# Designing a minibinder against an ArsR family regulator

The target is a transcriptional regulator of the ArsR family, or possibly one domain of it. The binding site centers on a helical stretch near its N-terminus, where hydrophobic side chains lie between charged ones.

Target sequence: MHEDVEEKIVCLLEEILKWIRFQGWRNVKDVLIDVLTDDLSKLIYHYSDGRSSREIAQKVSVSHVTVLRYWRKWAKVGIVEPIRVGGGTRYRKMFELEDFGIEVPEMEKEAEA

The starting binder has 92 residues and three helices: SKEEKKKKVLKFLKKFKEKIKESFLNGEKLEDLDFEFEEDDDPEEHLEIIDKYLKKLAKSKPDGKRYAKDRKKLKKLLKKQIKKHEERKRRQ

The two are predicted to dock like this:
Amino acid sequence: MHEDVEEKIVCLLEEILKWIRFQGWRNVKDVLIDVLTDDLSKLIYHYSDGRSSREIAQKVSVSHVTVLRYWRKWAKVGIVEPIRVGGGTRYRKMFELEDFGIEVPEMEKEAEA
Amino acid sequence: SKEEKKKKVLKFLKKFKEKIKESFLNGEKLEDLDFEFEEDDDPEEHLEIIDKYLKKLAKSKPDGKRYAKDRKKLKKLLKKQIKKHEERKRRQ
């Protein structure tokens, strides 16, 4: 119960700081559309929620190097933020695509089981 | 109590976040934000508690300098809202 309140406060502050940062970006939707040009990039971005590059790569069926390349590009643009996990650095999305009217593609998998 | 103060800050932050999000989505400037505190709010106390958690957040981020700018903006915004609130009270 008490842990939940502190965790919620921190989460809300993270969200508020995102909106503060975005004030200089009148057209966040346009930036997202311009950078996330295909279904693959949108899926990788969507799954960049604290997952490792290898977890995302496995889920989307690409190399983890591909995920790292997207993360580096997106970090330069400013649409992902670094987070520290276990001595390594991961990148987490700063925006929810649905908040900007951008559909998250359905993952098309070959029939596996 | 400490827990009651945290719950009040939580309630405040939910409202404050929605106001900022609404302002952004409507194309409004952050400097034009006009948040009205509730009668049972203690704005200075809220700021102290929020600042404490912002410092905790700063230590958890690998790129803390980037977040320092955002934190400074948030604190400045909150102080501005508190100043507006105090000015309204003085005129009443």

The structures and effects discussed here are unverified predictions from a model, not measurements. Every substitution is in the binder, and each mutant is compared with the parent sequence, the best design up to that point.

## 1. Y67S/K69L/K73S

All three positions lie in helix 3. Tyr67 grazes target Leu17 and Arg21, Lys69 has no stable partner, and Lys73 packs against target Ile20.

Predicted affinity increases, and this mutant becomes the parent sequence. The serines make only light contact and Leu69 makes none that lasts, while the backbone of binder Glu28 gains a hydrogen bond to target Gln23. Smaller side chains may let the binder settle differently, but no one substitution can be credited.

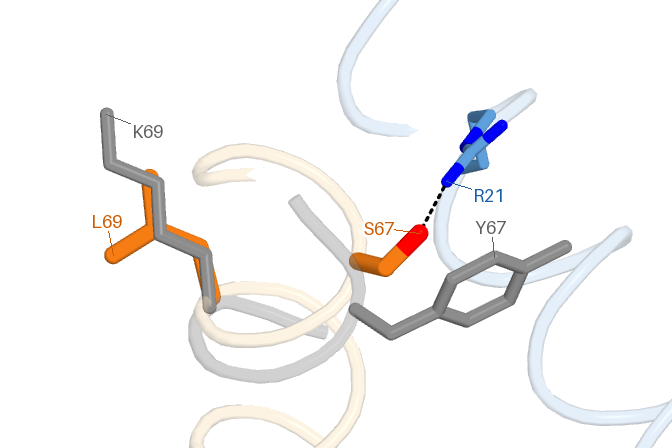
Y67S and K69L near target Arg21, with the old binder overlaid on the new pose; old side chains are gray, new ones orange and target residues blue. These views use one predicted model apiece and draw its polar contacts as dashes; the text goes by what most predictions agree on, which may be fewer bonds.

## 2. K6Y/R66Q

Lys6, in helix 1, brushes target Val5, Glu6 and Ile9. Arg66, in helix 3, lies against target Arg21.

Predicted affinity is essentially unchanged, so the parent stays. Tyr6 packs on target Ile9 and Gln66 still meets target Arg21. Some hydrophobic packing is lost elsewhere, which may offset any gain.

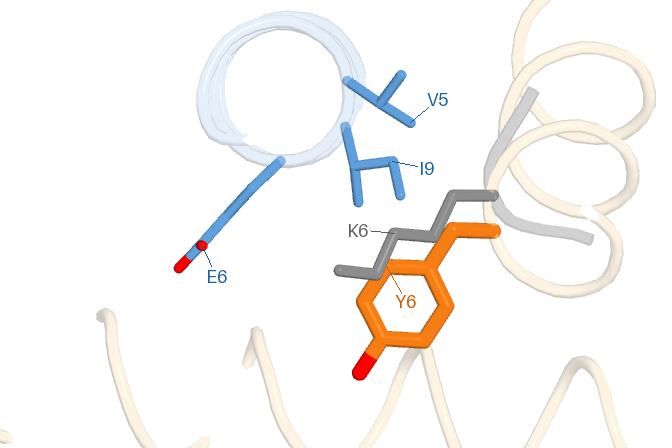
K6Y beside target Val5, Glu6 and Ile9.

## 3. K6Y/R66Q/K80Q

The same pair is joined by a substitution at Lys80, a helix 3 residue with no lasting target contact.

Again, predicted affinity holds level and the parent is retained. Tyr6 rests on target Glu6 and Ile9, while Gln80 finds no partner. Comparison with mutant 2 suggests that K80Q does little in this setting.

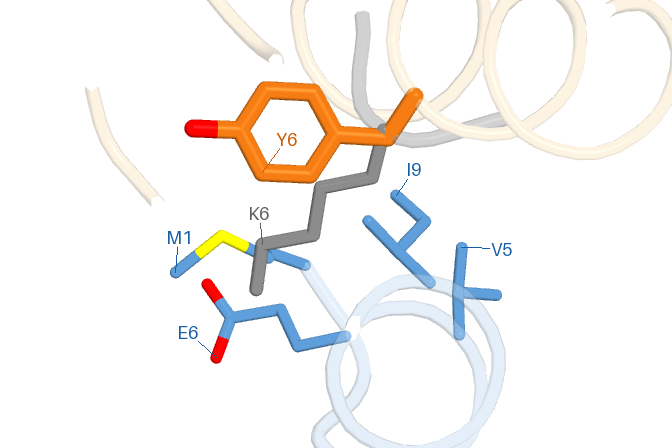
K6Y with target Met1, Val5, Glu6 and Ile9.

## 4. K21I/F24H/R71V

In helix 1, Lys21 packs on target Trp19, and Phe24 on target Trp19, Phe22, Gln23 and Arg26. Arg71, in helix 3, lies against target Leu17.

The mutant is expected to reduce affinity and is set aside. Ile21 and Val71 keep the old partners. His24 hydrogen-bonds to target Gln23 but loses target Arg26. A smaller, more polar ring may suit this aromatic patch less well, though the two β-branched residues could also strain their helices.

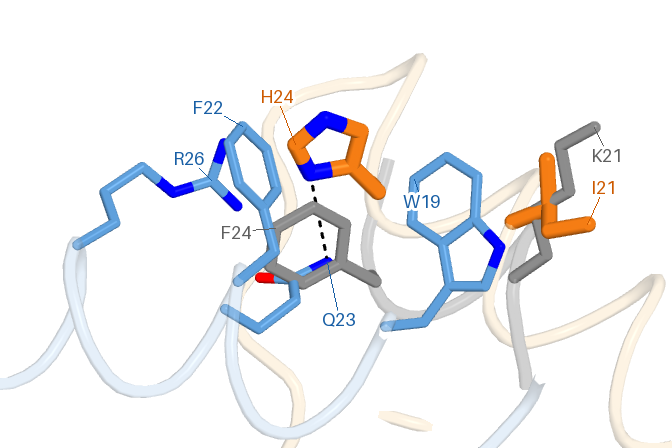
F24H and K21I near target Trp19, Phe22, Gln23 and Arg26.

## 5. L13F/F24Y/G27I

Leu13, in helix 1, packs against target Ile9, Leu12 and Leu13. Phe24 sits on the aromatic patch, and loop residue Gly27 skims target Arg26.

Predicted affinity falls, leaving the parent in place. Tyr24 preserves the old contacts and Ile27 adds none. Phe13 trades target Leu13 for Ile16, so a rigid ring may fit this aliphatic surface less well. Losing glycine's flexibility could also matter.

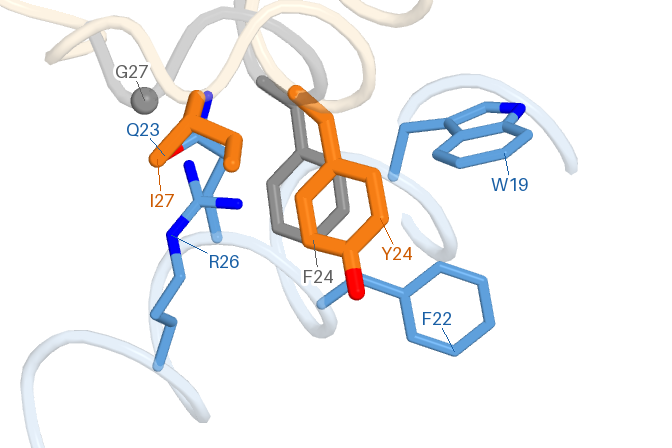
F24Y and G27I near target Trp19, Phe22, Gln23 and Arg26.

## 6. E31S/K76L/K80Q

Glu31 is in a loop, and Lys76 and Lys80 are in helix 3. None has a steady contact with the target.

These substitutions are expected to enhance affinity, and all three carry forward. Leu76 packs among target Val28, Val31, Gly78 and Phe95, Gln80 hydrogen-bonds to target Asn27, and Ser31 makes only glancing contact. Binder Leu69, introduced earlier, now reaches target Phe95 and Phe100. Engaging this second hydrophobic patch probably explains the gain, and may be what brings Gln80 within reach of a partner.

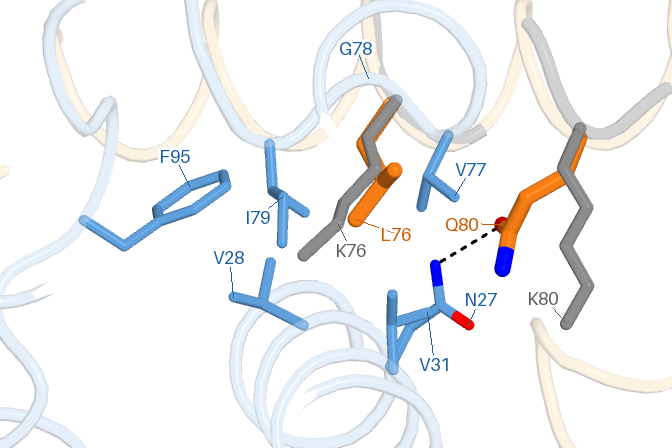
K76L and K80Q near target Asn27, Val28, Val31, Gly78 and Phe95, with the old binder overlaid on the new pose.

## 7. R66K/L76K

Arg66 lies against target Arg21 despite their like charges, and Leu76 occupies the second hydrophobic patch.

Predicted affinity decreases, and the parent is kept. Lys66 only grazes target Arg21, and Lys76 loses all of leucine's packing. Burying a charge among valines and a phenylalanine is costly, making L76K the likelier cause, although it is not tested alone.

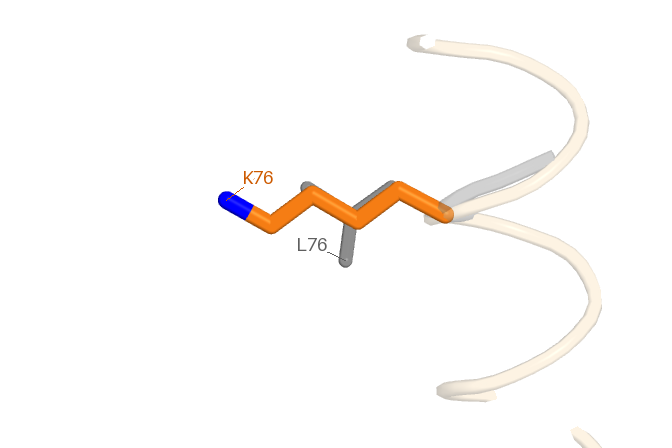
L76K, with the old binder overlaid on the new pose and no target residue near enough to draw.

## 8. L13W/L30M/R66K

Binder Leu13 now touches target Ile9, Leu12, Leu13 and Ile16. Loop residue Leu30 packs on target Gln23 and Asn27, with a backbone hydrogen bond to the former. Arg66 meets target Arg21.

The mutant is dropped because predicted affinity falls. Trp13 loses target Ile9, Met30 reaches target Ile20 but lacks the hydrogen bond, and Lys66 shifts to target Trp25. As in mutant 5, a ring at position 13 may be too bulky.

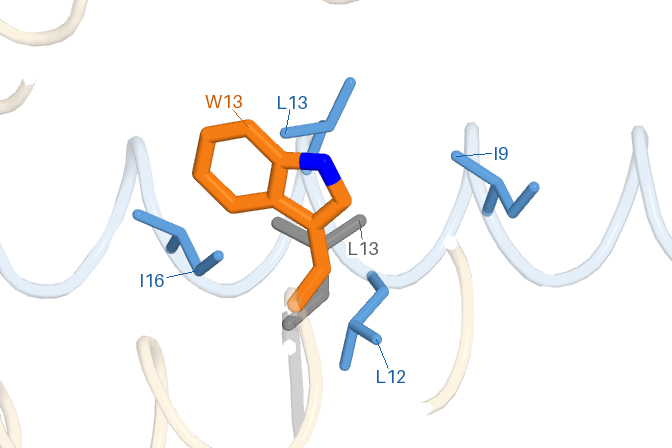
L13W against target Ile9, Leu12, Leu13 and Ile16.

## 9. L10G/L30Y/L76Y

Leu10, in helix 1, covers target Val5, Lys8, Ile9 and Leu12. Leu30 rests on target Gln23 and Asn27, and Leu76 fills the second patch.

Predicted affinity falls sharply, so the parent stands. Gly10 gives up nearly all that packing and probably weakens its helix. Tyr30 hydrogen-bonds to the backbone of target Trp19 but leaves Asn27. Tyr76 reaches target Met94 while losing both valines, which suggests that it cannot sit where leucine does.

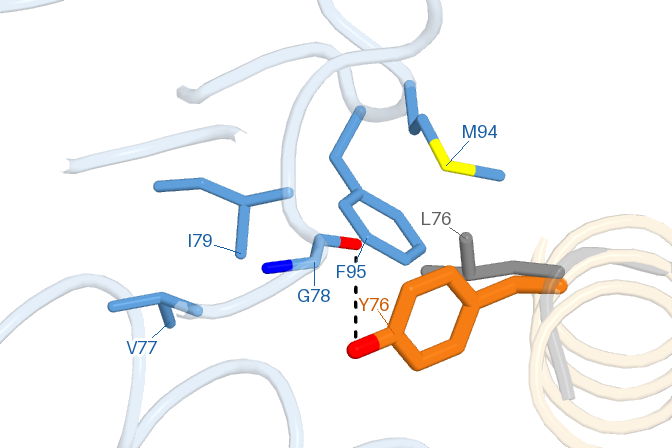
L76Y near target Gly78, Met94 and Phe95, with the old binder overlaid on the new pose.

## 10. K7D/L25Y

Both positions are in helix 1. Lys7 packs on target Val5, while Leu25 has no persistent contact.

Predicted affinity rises, making this mutant the new parent sequence. Tyr25 packs on target Trp19, Asp7 only brushes target Val5, and binder Arg66 gains a hydrogen bond to the backbone of target Arg21. Extra aromatic packing is a plausible reason, though the two substitutions are not separated.

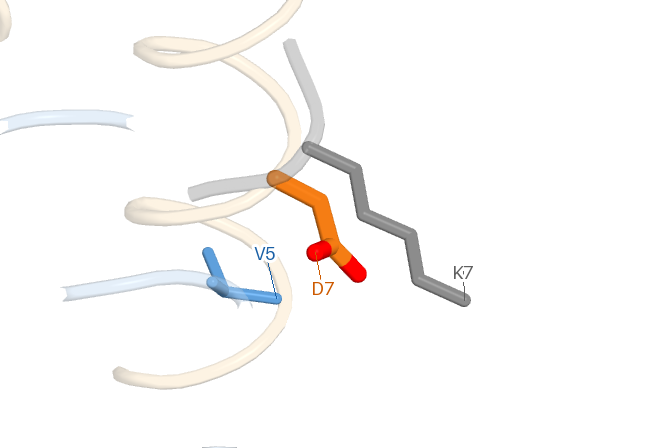
K7D beside target Val5.

## 11. K6Y/K61R/K72F

In this parent, Lys6 forms a salt bridge with target Glu6, as loop residue Lys61 does with target Glu14. Lys72, in helix 3, packs on target Met94 and Phe95 and hydrogen-bonds to the Met94 backbone.

The combination is expected to reduce affinity greatly and is not kept. Arg61 retains its salt bridge, but Tyr6 cannot, and Phe72 keeps the packing without the hydrogen bond. These polar losses may explain the drop. K6Y appears tolerated in mutants 2 and 3, where Lys6 had no bridge to lose.

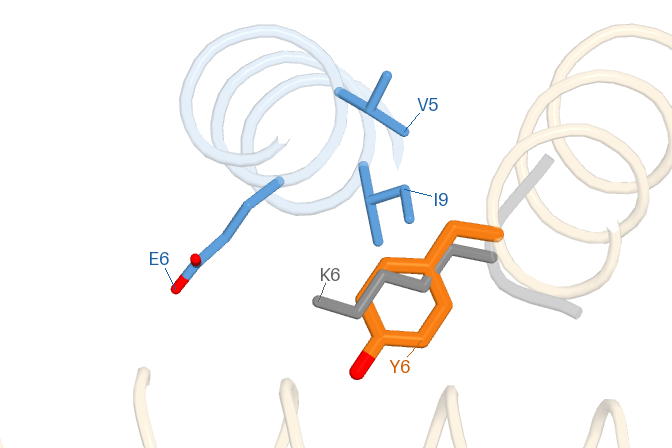
K6Y near target Val5, Glu6 and Ile9.

## 12. K6L/Y53L/L76K

Lys6 pairs with target Glu6. Tyr53, in helix 2, hydrogen-bonds to the same glutamate and packs on target Ile9. Leu76 sits in the second patch.

Predicted affinity decreases steeply, and the parent remains. Leu6 packs on target His2, Val5 and Ile9, and Leu53 on target Glu6 and Ile9, but neither offers the glutamate a polar partner. Lys76 again makes no stable contact. The larger drop than in mutant 7 may reflect damage to both regions.

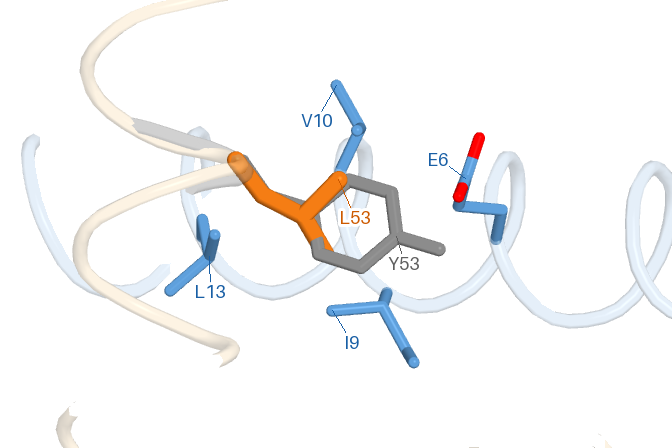
Y53L beside target Glu6, Ile9, Val10 and Leu13.

## 13. K6W/S67W/L76I

Lys6 bridges to target Glu6, Ser67 grazes target Arg21, and Leu76 contacts target Val28, Val31, Gly78 and Phe95.

A large fall in predicted affinity rules this mutant out. Trp6 packs on target His2, Val5 and Ile9 without a salt bridge, and Trp67 reaches target Leu17. Ile76 loses both target valines, suggesting that side-chain shape matters here as well as hydrophobicity.

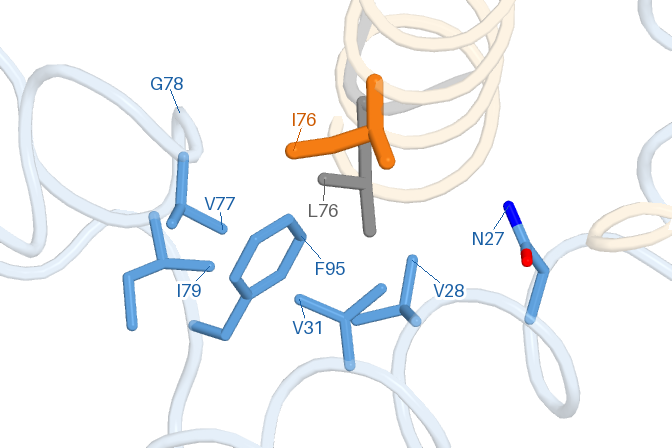
L76I near target Val28, Val31, Gly78 and Phe95.

## 14. D7K/S73K/Q80K

These substitutions restore three starting lysines. Asp7 skims target Val5, Ser73 packs against target Gly24, and Gln80 hydrogen-bonds to target Asn27.

Predicted affinity falls a long way, and the parent is unchanged. Lys7 stays peripheral, Lys73 moves to target Ile20, and Lys80 has no partner. Binder Leu69 also loses target Phe95. A long side chain at position 73 may prevent helix 3 from approaching closely.

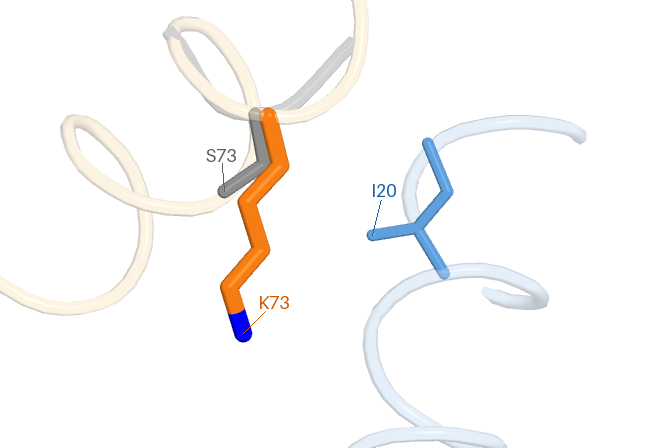
S73K beside target Ile20, with the old binder overlaid on the new pose.

## 15. F16R/I50F/K61N

Phe16, in helix 1, lightly touches target Ile16, and Ile50, in helix 2, lightly touches target Leu13. Lys61 pairs with target Glu14.

This mutant is expected to reduce affinity markedly and is discarded. Arg16 and Asn61 make no steady contact, and Phe50 adds none. The lost salt bridge is one likely cost. Positions 16 and 50 may also support the binder's own core, which interface contacts would not reveal.

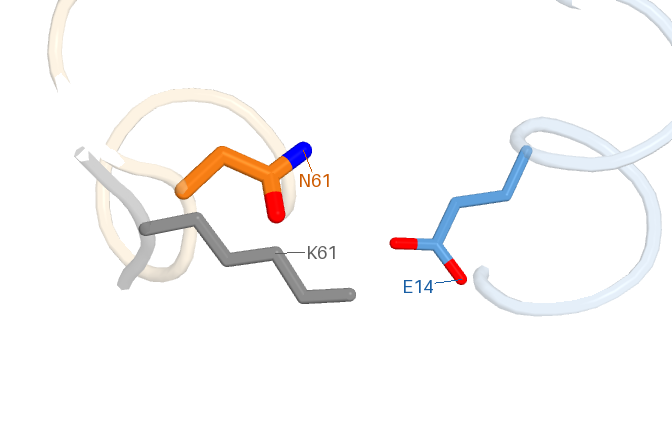
K61N near target Glu14.

## 16. L13Y/K72Q

Leu13 lies on target Ile9, Leu12, Leu13 and Ile16. Lys72 packs on target Met94 and Phe95 and bonds to the Met94 backbone.

Predicted affinity decreases, so neither substitution is adopted. Tyr13 loses target Ile16, and Gln72 keeps the packing but not the hydrogen bond. Both losses echo earlier mutants, and either could be responsible.

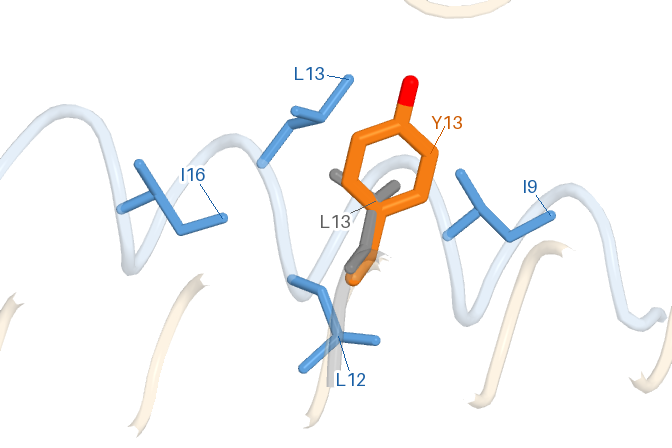
L13Y against target Ile9, Leu12, Leu13 and Ile16.

## 17. Y53F/L57I

In helix 2, Tyr53 hydrogen-bonds to target Glu6 and packs on target Ile9, while Leu57 contacts target Val10 and Glu14.

Predicted affinity is about the same, and the parent continues. Phe53 loses the hydrogen bond but adds target Val10, and Ile57 exchanges target Glu14 for Leu13. The tyrosine hydroxyl seems dispensable, at least when new hydrophobic packing is available.

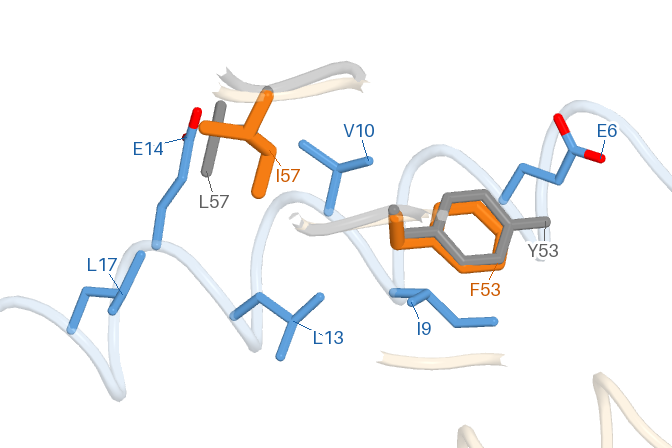
Y53F and L57I near target Glu6, Ile9, Val10, Leu13 and Glu14.

## 18. E28K/S73I

Loop residue Glu28 makes a backbone hydrogen bond to target Gln23, and Ser73 sits against target Gly24.

Predicted affinity falls substantially, and the mutant is not retained. Lys28 loses the hydrogen bond. Ile73 touches target Ile20, Gly24 and Val28, but binder Leu74 loses target Ile20. As with lysine, added bulk at position 73 may wedge the helices apart.

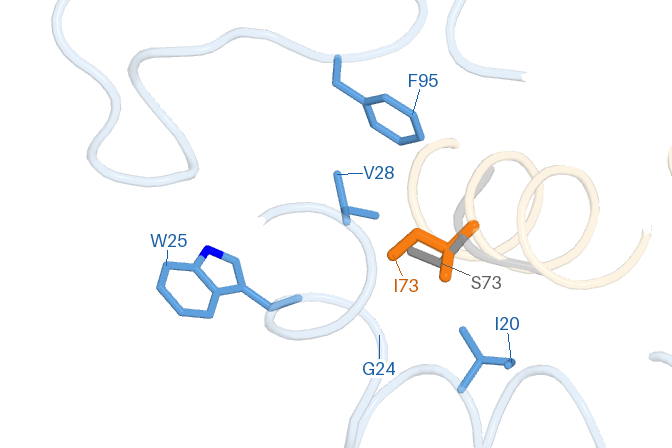
S73I among target Ile20, Gly24, Trp25, Val28 and Phe95.

## What the target wants from a binder

The best design is mutant 10, which carries K7D/L25Y/E31S/Y67S/K69L/K73S/K76L/K80Q. Its predicted affinity is far higher than that of the starting binder, and its interface is modelled with confidence.

Final sequence: SKEEKKDKVLKFLKKFKEKIKESFYNGEKLSDLDFEFEEDDDPEEHLEIIDKYLKKLAKSKPDGKRSALDRKSLKLLLKQQIKKHEERKRRQ

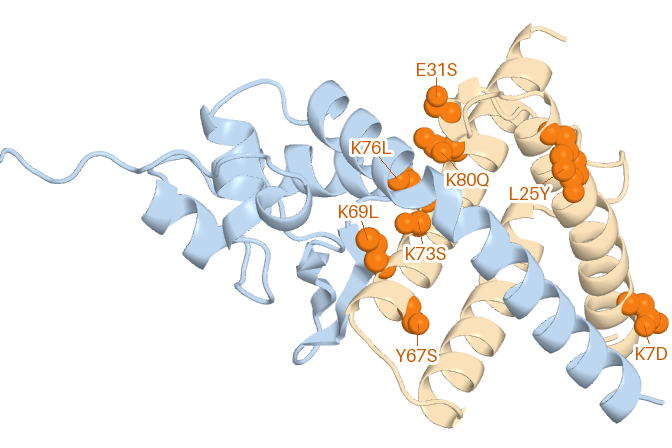
The final complex, with the target pale blue, the binder pale orange and side chains that differ from the start as orange spheres.

The predictions favor aliphatic packing along the target's N-terminal helix, supplied by binder Leu10, Leu13, Leu54, Leu57 and Leu74, with aromatic Phe24 and Tyr25 against target Trp19. They also favor covering the second hydrophobic patch, with binder Leu76 on target Val28, Val31 and Phe95, and binder Leu69 on target Phe95 and Phe100. Binder position 73 appears to need a small residue opposite target Gly24.

Around this core, the models favor positive residues at binder positions 6 and 61, facing target Glu6 and Glu14. Hydrogen bonds from binder Lys72 to the target Met94 backbone, from Gln80 to target Asn27, and from the loop backbone to target Gln23 also seem worth keeping. Binder position 53 appears to accept tyrosine or phenylalanine.

Because the substitutions come in groups, the warnings are inferences. The predictions argue against rings at binder position 13, glycine at 10, bulk at 73, and lysine, tyrosine or isoleucine at 76, and against trading an established salt bridge for extra hydrophobic surface.